# A nanobody against an Olsenella putative Se/S carrier protein-like domain

## The starting design

The starting design is a nanobody (VHH) of 125 residues that sits across a helical stretch of its target, a putative Se/S carrier protein-like domain-containing protein from Olsenella. The target sequence may represent just one domain of that protein. Every structure and effect described here is predicted, and none rests on a binding measurement.

Target sequence: MAAQMRLVATFVSHFAAMRFRGLCQKAGWEVELMPVPRSLSSSCGTCASYVPGTAEELLPAGAKEDELELVARESKDGFEVVWRHEG

Starting nanobody: QVQLVESGGGSVQAGGSLRLSCAASGYTDNTLFYGWFRQAPGKEREGVAALSPTDGTTYYADSVKGRFTVSLDNAKNTVYLQMNSLKPEDTALYYCAAELYLPRGSRSGDTISYWGQGTQVTVSA

Predicted starting complex, target first:
């Protein structure tokens, strides 16, 4: 796996997205909230685009899995879901 | 360890303006965001606006975008909600909230929410 891959997370609510963004910032991870891409489904219209600190990390410390719906890898061909909350 | 006290609520006619204040005290260094929420009678509490104290990034619910502005005065540790062009639908009890990060090790951090008591906003037709 190439290091420093950009990921997208989707959330159950906008405030879950704000919490996640804050946790990424505390970890020193690049993060930005943006509209959910059309190729991904989400309960809310906002997702987080982020770069984990290492290639093996998926979520920042403190993230609550029940607030996330999925994590996808961004590529030139679109999005590949790499984790999904089984709920 | 954080106290939030809202003020500025009241009654106005439709089209009017109000400015809500939320004075934060205590240990606020680990605040992830400040938020404004509201709850009308018989409805679920909904998020209205949020602000990151780290970089000033804001969020607004679609129903208030363009009419409401959230801001922070760092010197006073006070969060404001400027509400313009008020509608009867904006009638609700408005709460200020702060979400804090509580580190407990590299992979075991947590968050906690602090809430104010709420301030009533009533908008007459």
């Amino acid at each position: 796996m190439a290091a420093q891959m950009r990921l997208v997370a989707t959330f159950v609510s906008h405030f879950a997205a704000m919490r996640f963004r804050g946790l990424c910032q505390k970890a020193g991870w690049e993060v930005e909230l943006m509209p959910v891409p059309r190729s991904l489904s989400s309960s809310c219209g906002t997702c987080a685009s982020y770069v984990p600190g290492t290639a093996e990390e998926l979520l920042p410390a403190g993230a609550k899995e029940d607030e996330l719906e999925l994590v996808a890898r961004e590529s030139k061909d679109g999005f590949e879901v790499v984790w999904r909350h089984e709920g | 360890q954080v106290q939030l006290v809202e003020s500025g609520g009241g009654s106005v006619q439709a089209g009017g303006s109000l400015r809500l204040s939320c004075a934060a005290s205590g240990y606020t260094d680990n605040t992830l965001f400040y938020g404004w929420f509201r709850q009308a009678p018989g409805k679920e509490r909904e998020g209205v606006a949020a602000l990151s104290p780290t970089d000033g990034t804001t969020y607004y619910a679609d129903s208030v975008k363009g009419r409401f502005t959230v801001s922070l005065d760092n010197a006073k540790n006070t969060v404001y909600l400027q509400m313009n062009s008020l509608k009867p639908e904006d009638t609700a009890l408005y709460y200020c909230a702060a979400e804090l990060y509580l580190p407990r090790g590299s992979r075991s951090g947590d968050t906690i929410s602090y809430w104010g008591q709420g301030t009533q906003v009533t908008v007459s037709a």

Residues are numbered sequentially along each chain, without an antibody numbering scheme.

From the nanobody's CDR1, L32 packs against the target's G22, L23 and K26, while F33 lies on F15, M18 and R19. The framework residue F37 also meets the target's F15. In CDR2, A50 rests on the target's F15 and M18, and Y59 on H14 and F15. Nanobody D55 forms a salt bridge with the target's R21 and a hydrogen bond to Q25, and T57 both packs against R21 and hydrogen-bonds to it.

In CDR3, E99 lies along the target's R19 and forms a salt bridge with it, Y101 covers L23 and K26, and R107 pairs with E57. Nanobody T111 packs on the target's R19 and hydrogen-bonds to K64.

Each step makes one or more mutations in the incumbent, the best design so far, and is judged against it.

## CDR1 and CDR2 on the helical face

The first step, F33E, gives a predicted loss. The nanobody's phenylalanine lies on the target's F15, M18 and R19, whereas the glutamate variant cannot be placed with confidence. A carboxylate might seem a good partner for R19, but it would also be pressed against an aromatic ring and a methionine. The likely cost is losing a broad nonpolar surface and burying a charge in its place. The incumbent keeps F33.

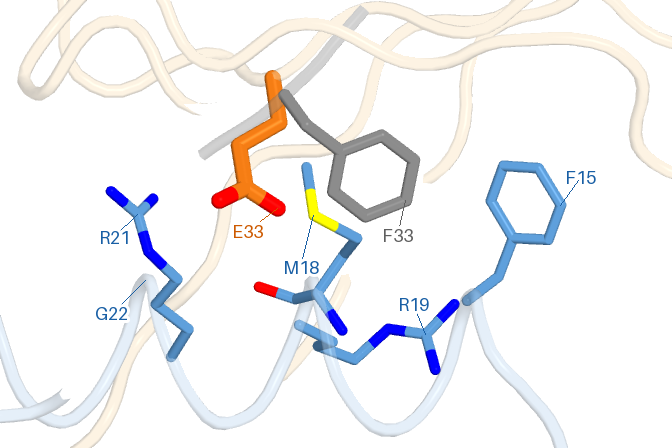
F33E, laid onto the earlier pose near the target's F15, M18 and R19, with the old side chain in gray, the new one in orange and target residues in blue. These views use one predicted model apiece and draw its polar contacts as dashes; the discussion ignores those that don't recur across predictions.

With F33Y, computed binding goes down. Tyrosine retains the ring that covers the target's F15, M18 and R19, yet this variant also has no reliable pose. Its hydroxyl may lack room or a hydrogen-bonding partner. Together, the two substitutions suggest that this site prefers an entirely nonpolar side chain, and F33 stays.

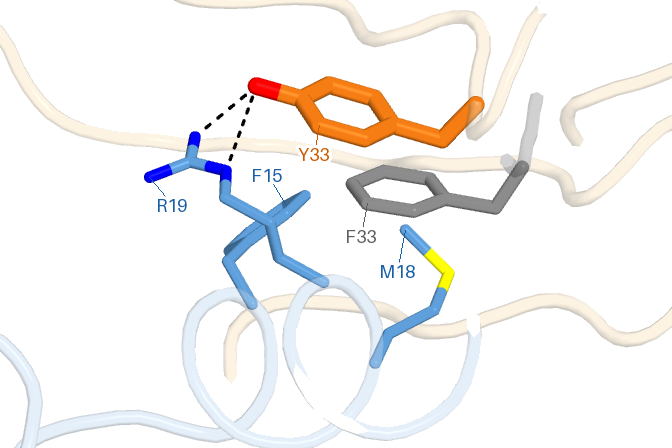
F33Y beside the target's F15, M18 and R19.

The next step, L51P in CDR2, is predicted to bind worse. The leucine only grazes the target's M18, so the lost contact hardly explains why the variant's placement becomes uncertain. Proline restricts the backbone and removes an amide hydrogen, which could distort the segment that presents the nanobody's A50 and the following loop. L51 is retained.

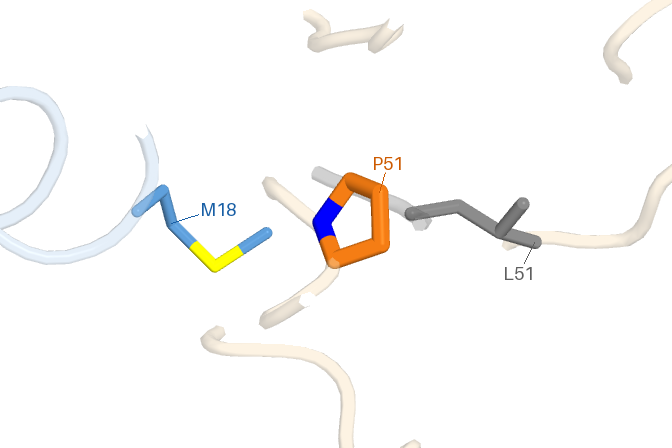
L51P, superimposed on the earlier pose, with the target's M18.

S52A brings a predicted gain. The serine lightly touches the target's M18, R21 and Q25, and the alanine keeps only the light contacts with M18 and R21. Nanobody D55 also loses its hydrogen bond to Q25, so added contacts do not account for the result. A methyl group may simply be easier than a hydroxyl to shelter beside methionine. The A52 variant becomes the incumbent.

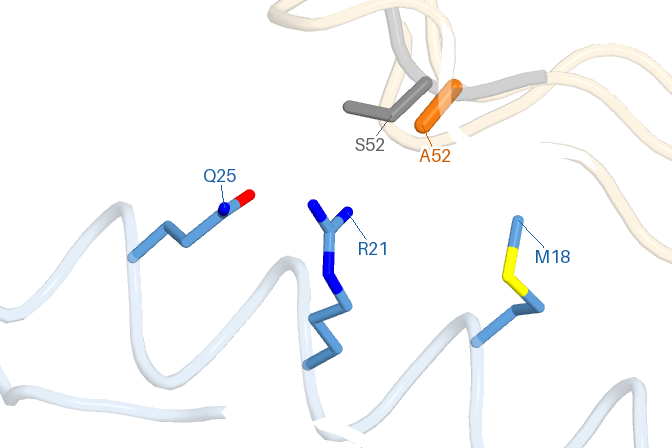
S52A with the target's M18, R21 and Q25.

When D29S and Y59K are made together, predicted affinity is lower. Nanobody D29 has no persistent contact with the target, while Y59 packs against H14 and F15. The double mutant has no dependable pose. Trading an aromatic ring for a positive charge beside a largely nonpolar patch is a plausible cause, but the effects of the two mutations cannot be separated. Neither is kept.

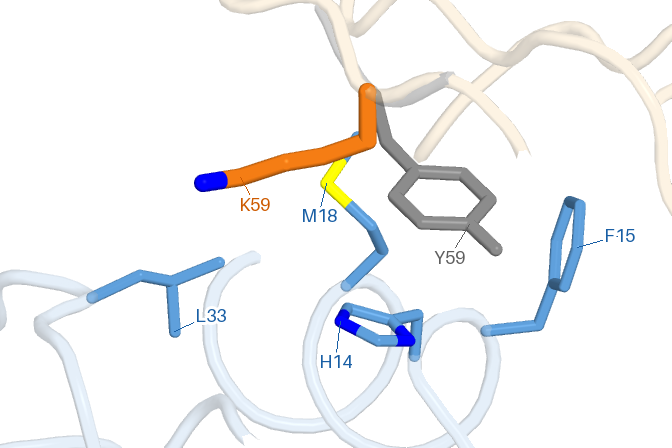
Y59K, laid onto the earlier pose, near the target's H14, F15 and M18.

## The loop margins

The pair T31I and L102V, in CDR1 and CDR3, is predicted to bind better. Neither position makes a lasting contact with the target before or after, so the contacts offer no explanation. Each is next in sequence to a nanobody residue that does pack, L32 or Y101, and an indirect effect on loop shape is conceivable. Both mutations enter the incumbent, with no way to divide the credit.

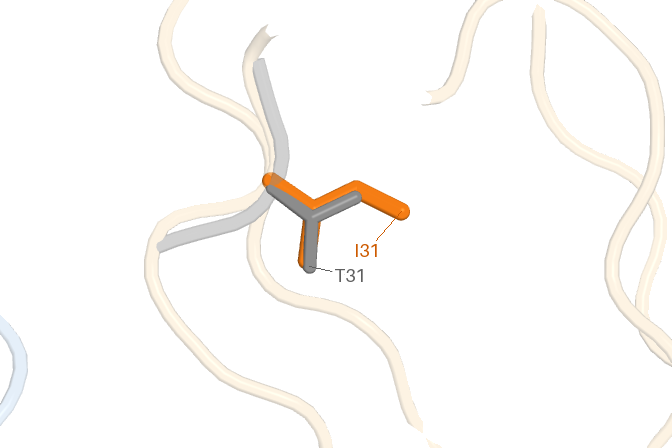
T31I, with no target residue close enough to be drawn.

Combining N30R with D55E produces a large predicted loss. In the incumbent, N30 hydrogen-bonds to the target's K26 and D55 forms its salt bridge with R21. The variant cannot be positioned reliably. Arginine would bring a positive charge near K26, while glutamate preserves the negative charge but carries it one methylene farther out, perhaps spoiling the fit to R21. Either or both could be responsible, and the incumbent keeps N30 and D55.

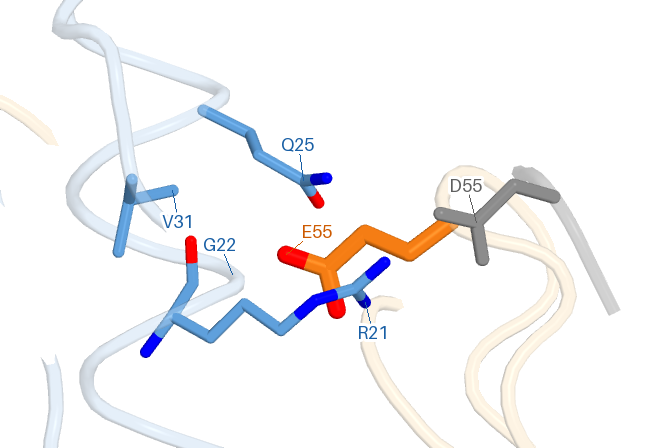
D55E, overlaid on the earlier pose, with the target's R21, G22 and Q25.

## CDR2 around the target's M18

Y59S leaves computed binding about level. The tyrosine's packing on the target's H14 and F15 gives way to a serine that hydrogen-bonds to H14 and sits against M18. Elsewhere, nanobody T111 gains a hydrogen bond to R19. These new interactions appear to offset the lost ring. An aromatic residue is therefore not required here, and the earlier loss with D29S and Y59K is unlikely to reflect removal of the ring alone. With no advantage to serine, Y59 remains.

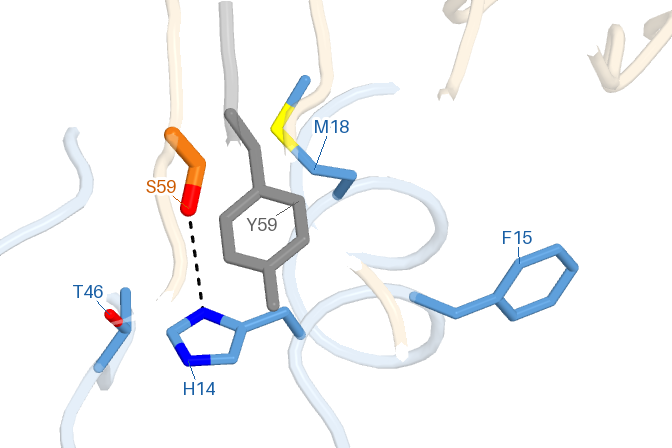
Y59S with the target's H14, F15 and M18.

Computed binding goes down with A52G. Glycine, like alanine, just brushes the target's M18 and R21, and nanobody D55 regains its hydrogen bond to Q25. That bond is thus present with both serine and glycine at position 52, although each fares worse than alanine, so it is a poor guide to the outcome. The methyl may fill a small space or steady the loop without the polarity of serine. A52 stays.

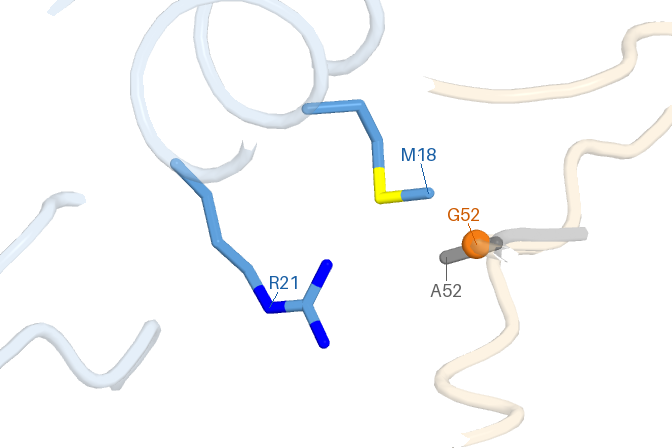
A52G beside the target's M18 and R21.

For T57H, predicted affinity is higher. The nanobody's threonine packs on the target's R21 and hydrogen-bonds to it. Histidine gives up the hydrogen bond but packs against both R21 and M18. Flat rings sit well against arginine and methionine side chains, and the wider coverage probably outweighs the lost polar contact. H57 is carried forward.

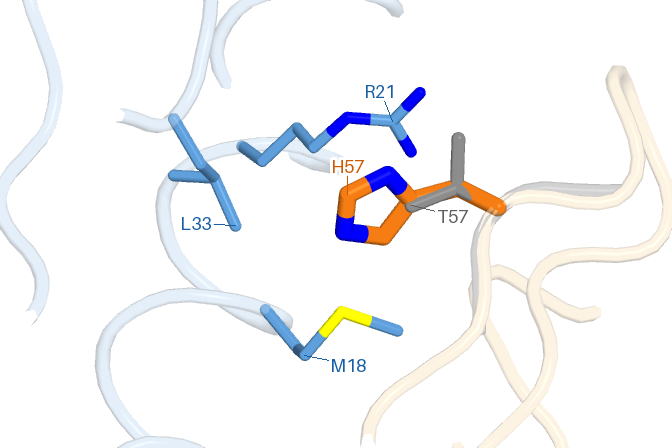
T57H with the target's M18 and R21.

## CDR3 and the edges of the site

R107G makes no appreciable difference to predicted binding. Although the nanobody's arginine pairs with the target's E57 in the starting model, in this comparison it only skims A61, as does the glycine. The long, charged side chain seems to contribute little, as is common for a flexible residue at an exposed rim. The incumbent is unchanged.

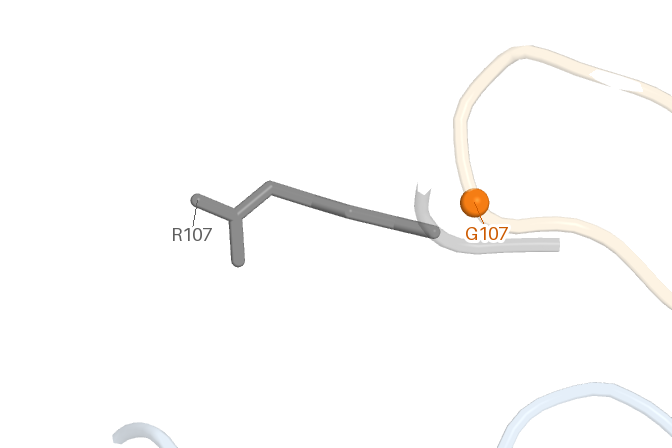
R107G, with no target residue near enough to appear.

Making R107G together with D110S again leaves predicted affinity essentially where it is. The faint contacts of nanobody R107 with the target's A61, and of D110 with G62, both disappear. Removing two charged side chains at no evident cost suggests that neither anchors the complex. The pair is not adopted.

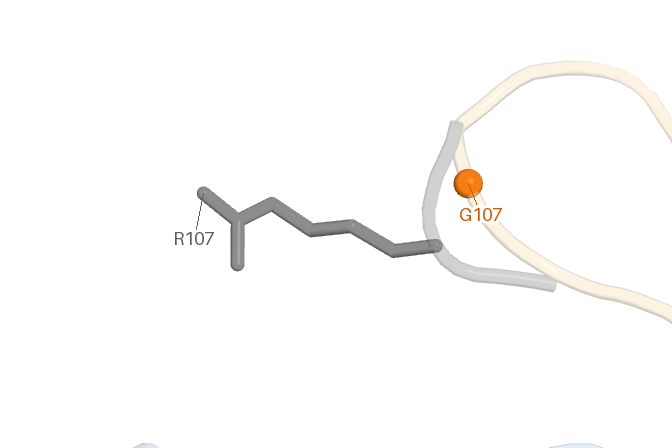
R107G in the double mutant with D110S, with no target residue in drawing range.

A step combining T54S, G109A and D110S yields a predicted gain. In CDR2, the threonine's glancing contact with the target's Q25 becomes a hydrogen bond from serine. In CDR3, the glycine only brushes A61 and G62, whereas alanine packs against A61. Position 110 stays in slight contact with G62. The new hydrogen bond and the added methyl are both reasonable sources of the gain, but neither is tested alone. All three mutations join the incumbent.

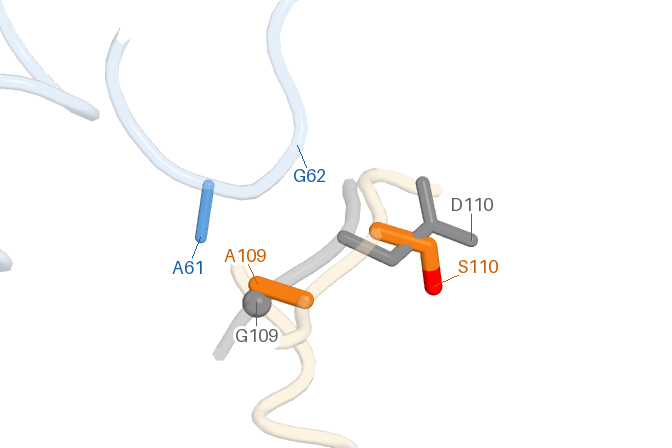
G109A and D110S beside the target's A61 and G62.

The T111D variant is predicted to bind worse. The nanobody's threonine packs on the target's R19 and L23 and hydrogen-bonds to K64, while aspartate retains only a marginal contact with K64. The pose shifts, and nanobody A109 no longer packs on A61. Despite the positive charges nearby, a carboxylate seems ill suited to a spot lined by leucine and the aliphatic part of arginine. T111 is retained.

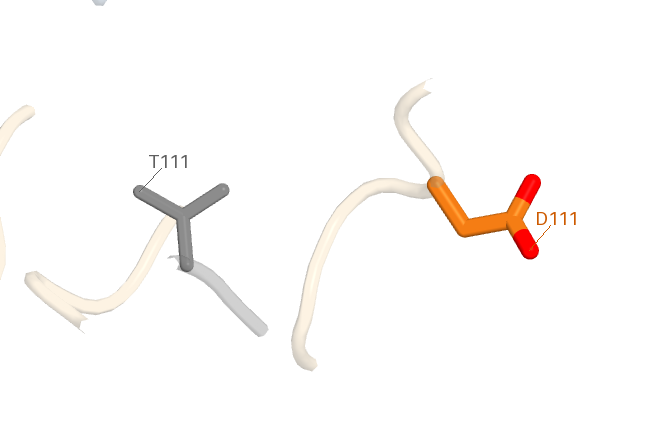
T111D, with the old nanobody laid onto the new pose and no target residue close enough to be drawn.

S113I results in a predicted loss. The nanobody's serine makes a light contact with the target's R19, and isoleucine makes no consistent contact at all. So small a difference leaves the outcome largely unexplained. The bulkier, branched side chain may disturb the base of CDR3 while finding nothing on the target to cover. S113 stays.

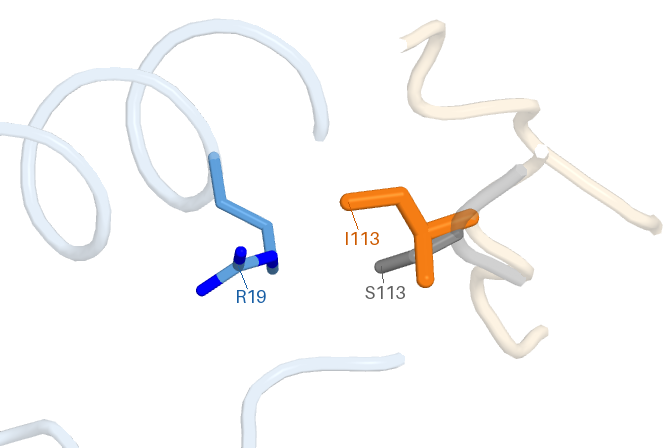
S113I near the target's R19.

With T111V, computed binding holds roughly steady. Valine has nearly the shape of threonine and keeps the packing on the target's R19 and L23. The hydrogen bond to K64 is lost, as is the packing of nanobody E99 against R19. Read alongside T111D, this suggests that a compact, uncharged side chain matters more here than the hydrogen bond. The incumbent keeps T111.

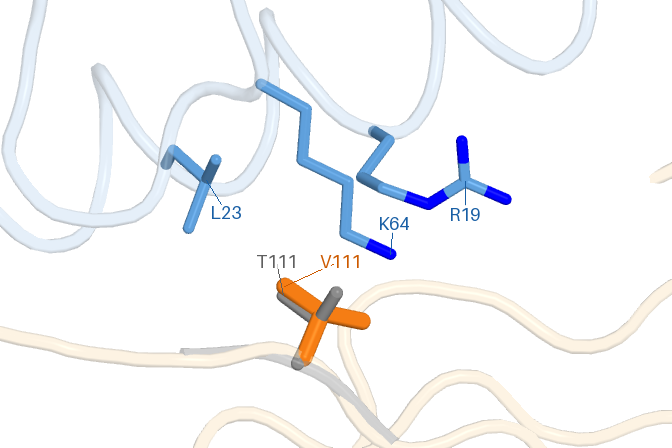
T111V with the target's R19, L23 and K64.

## The resulting complex

The best design overall carries T31I, S52A, T54S, T57H, L102V, G109A and D110S. Its predicted affinity is far higher than that of the starting design, and its interface is modelled with confidence.

Final nanobody: QVQLVESGGGSVQAGGSLRLSCAASGYTDNILFYGWFRQAPGKEREGVAALAPSDGHTYYADSVKGRFTVSLDNAKNTVYLQMNSLKPEDTALYYCAAELYVPRGSRSASTISYWGQGTQVTVSA

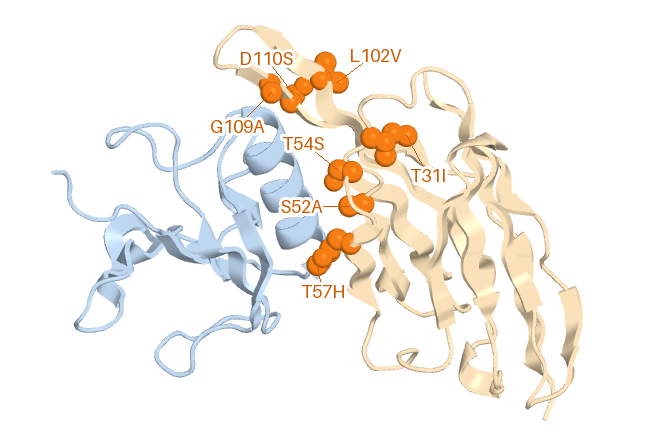
The whole final complex, with the target in pale blue, the nanobody in pale orange and the side chains that differ from the start as orange spheres.

## What the target asks of a binder

The predictions favor nonpolar coverage of the target's helical face. Nanobody F33 lies on F15, M18 and R19, and is preferred to both tyrosine and glutamate. Nanobody F37 and A50 add to the cover of F15, while L32 and Y101 cover L23 and K26, although these four are never varied. Near the target's M18 and R21, the favored nanobody residues are alanine at 52 and histidine at 57. Position 59 accepts either tyrosine or serine, and position 111 suits a compact, neutral threonine or valine against the target's R19 and L23.

Polar contacts surround this core. Nanobody D55 and E99 pair with the target's R21 and R19, and N30 and S54 hydrogen-bond to K26 and Q25. The small residues S54 and A109 are favored as part of a combined change, as are I31 and V102. The nanobody's R107 appears dispensable, even though its salt bridge to the target's E57 is present in the final model.

The predictions argue against an acidic residue at nanobody position 33 or 111, proline at 51, glycine at 52 and isoleucine at 113. They also disfavor D29S with Y59K and, most strongly, N30R with D55E. On this surface, a well-fitted neutral side chain is often expected to be worth more than an extra hydrogen bond or an apparently complementary charge.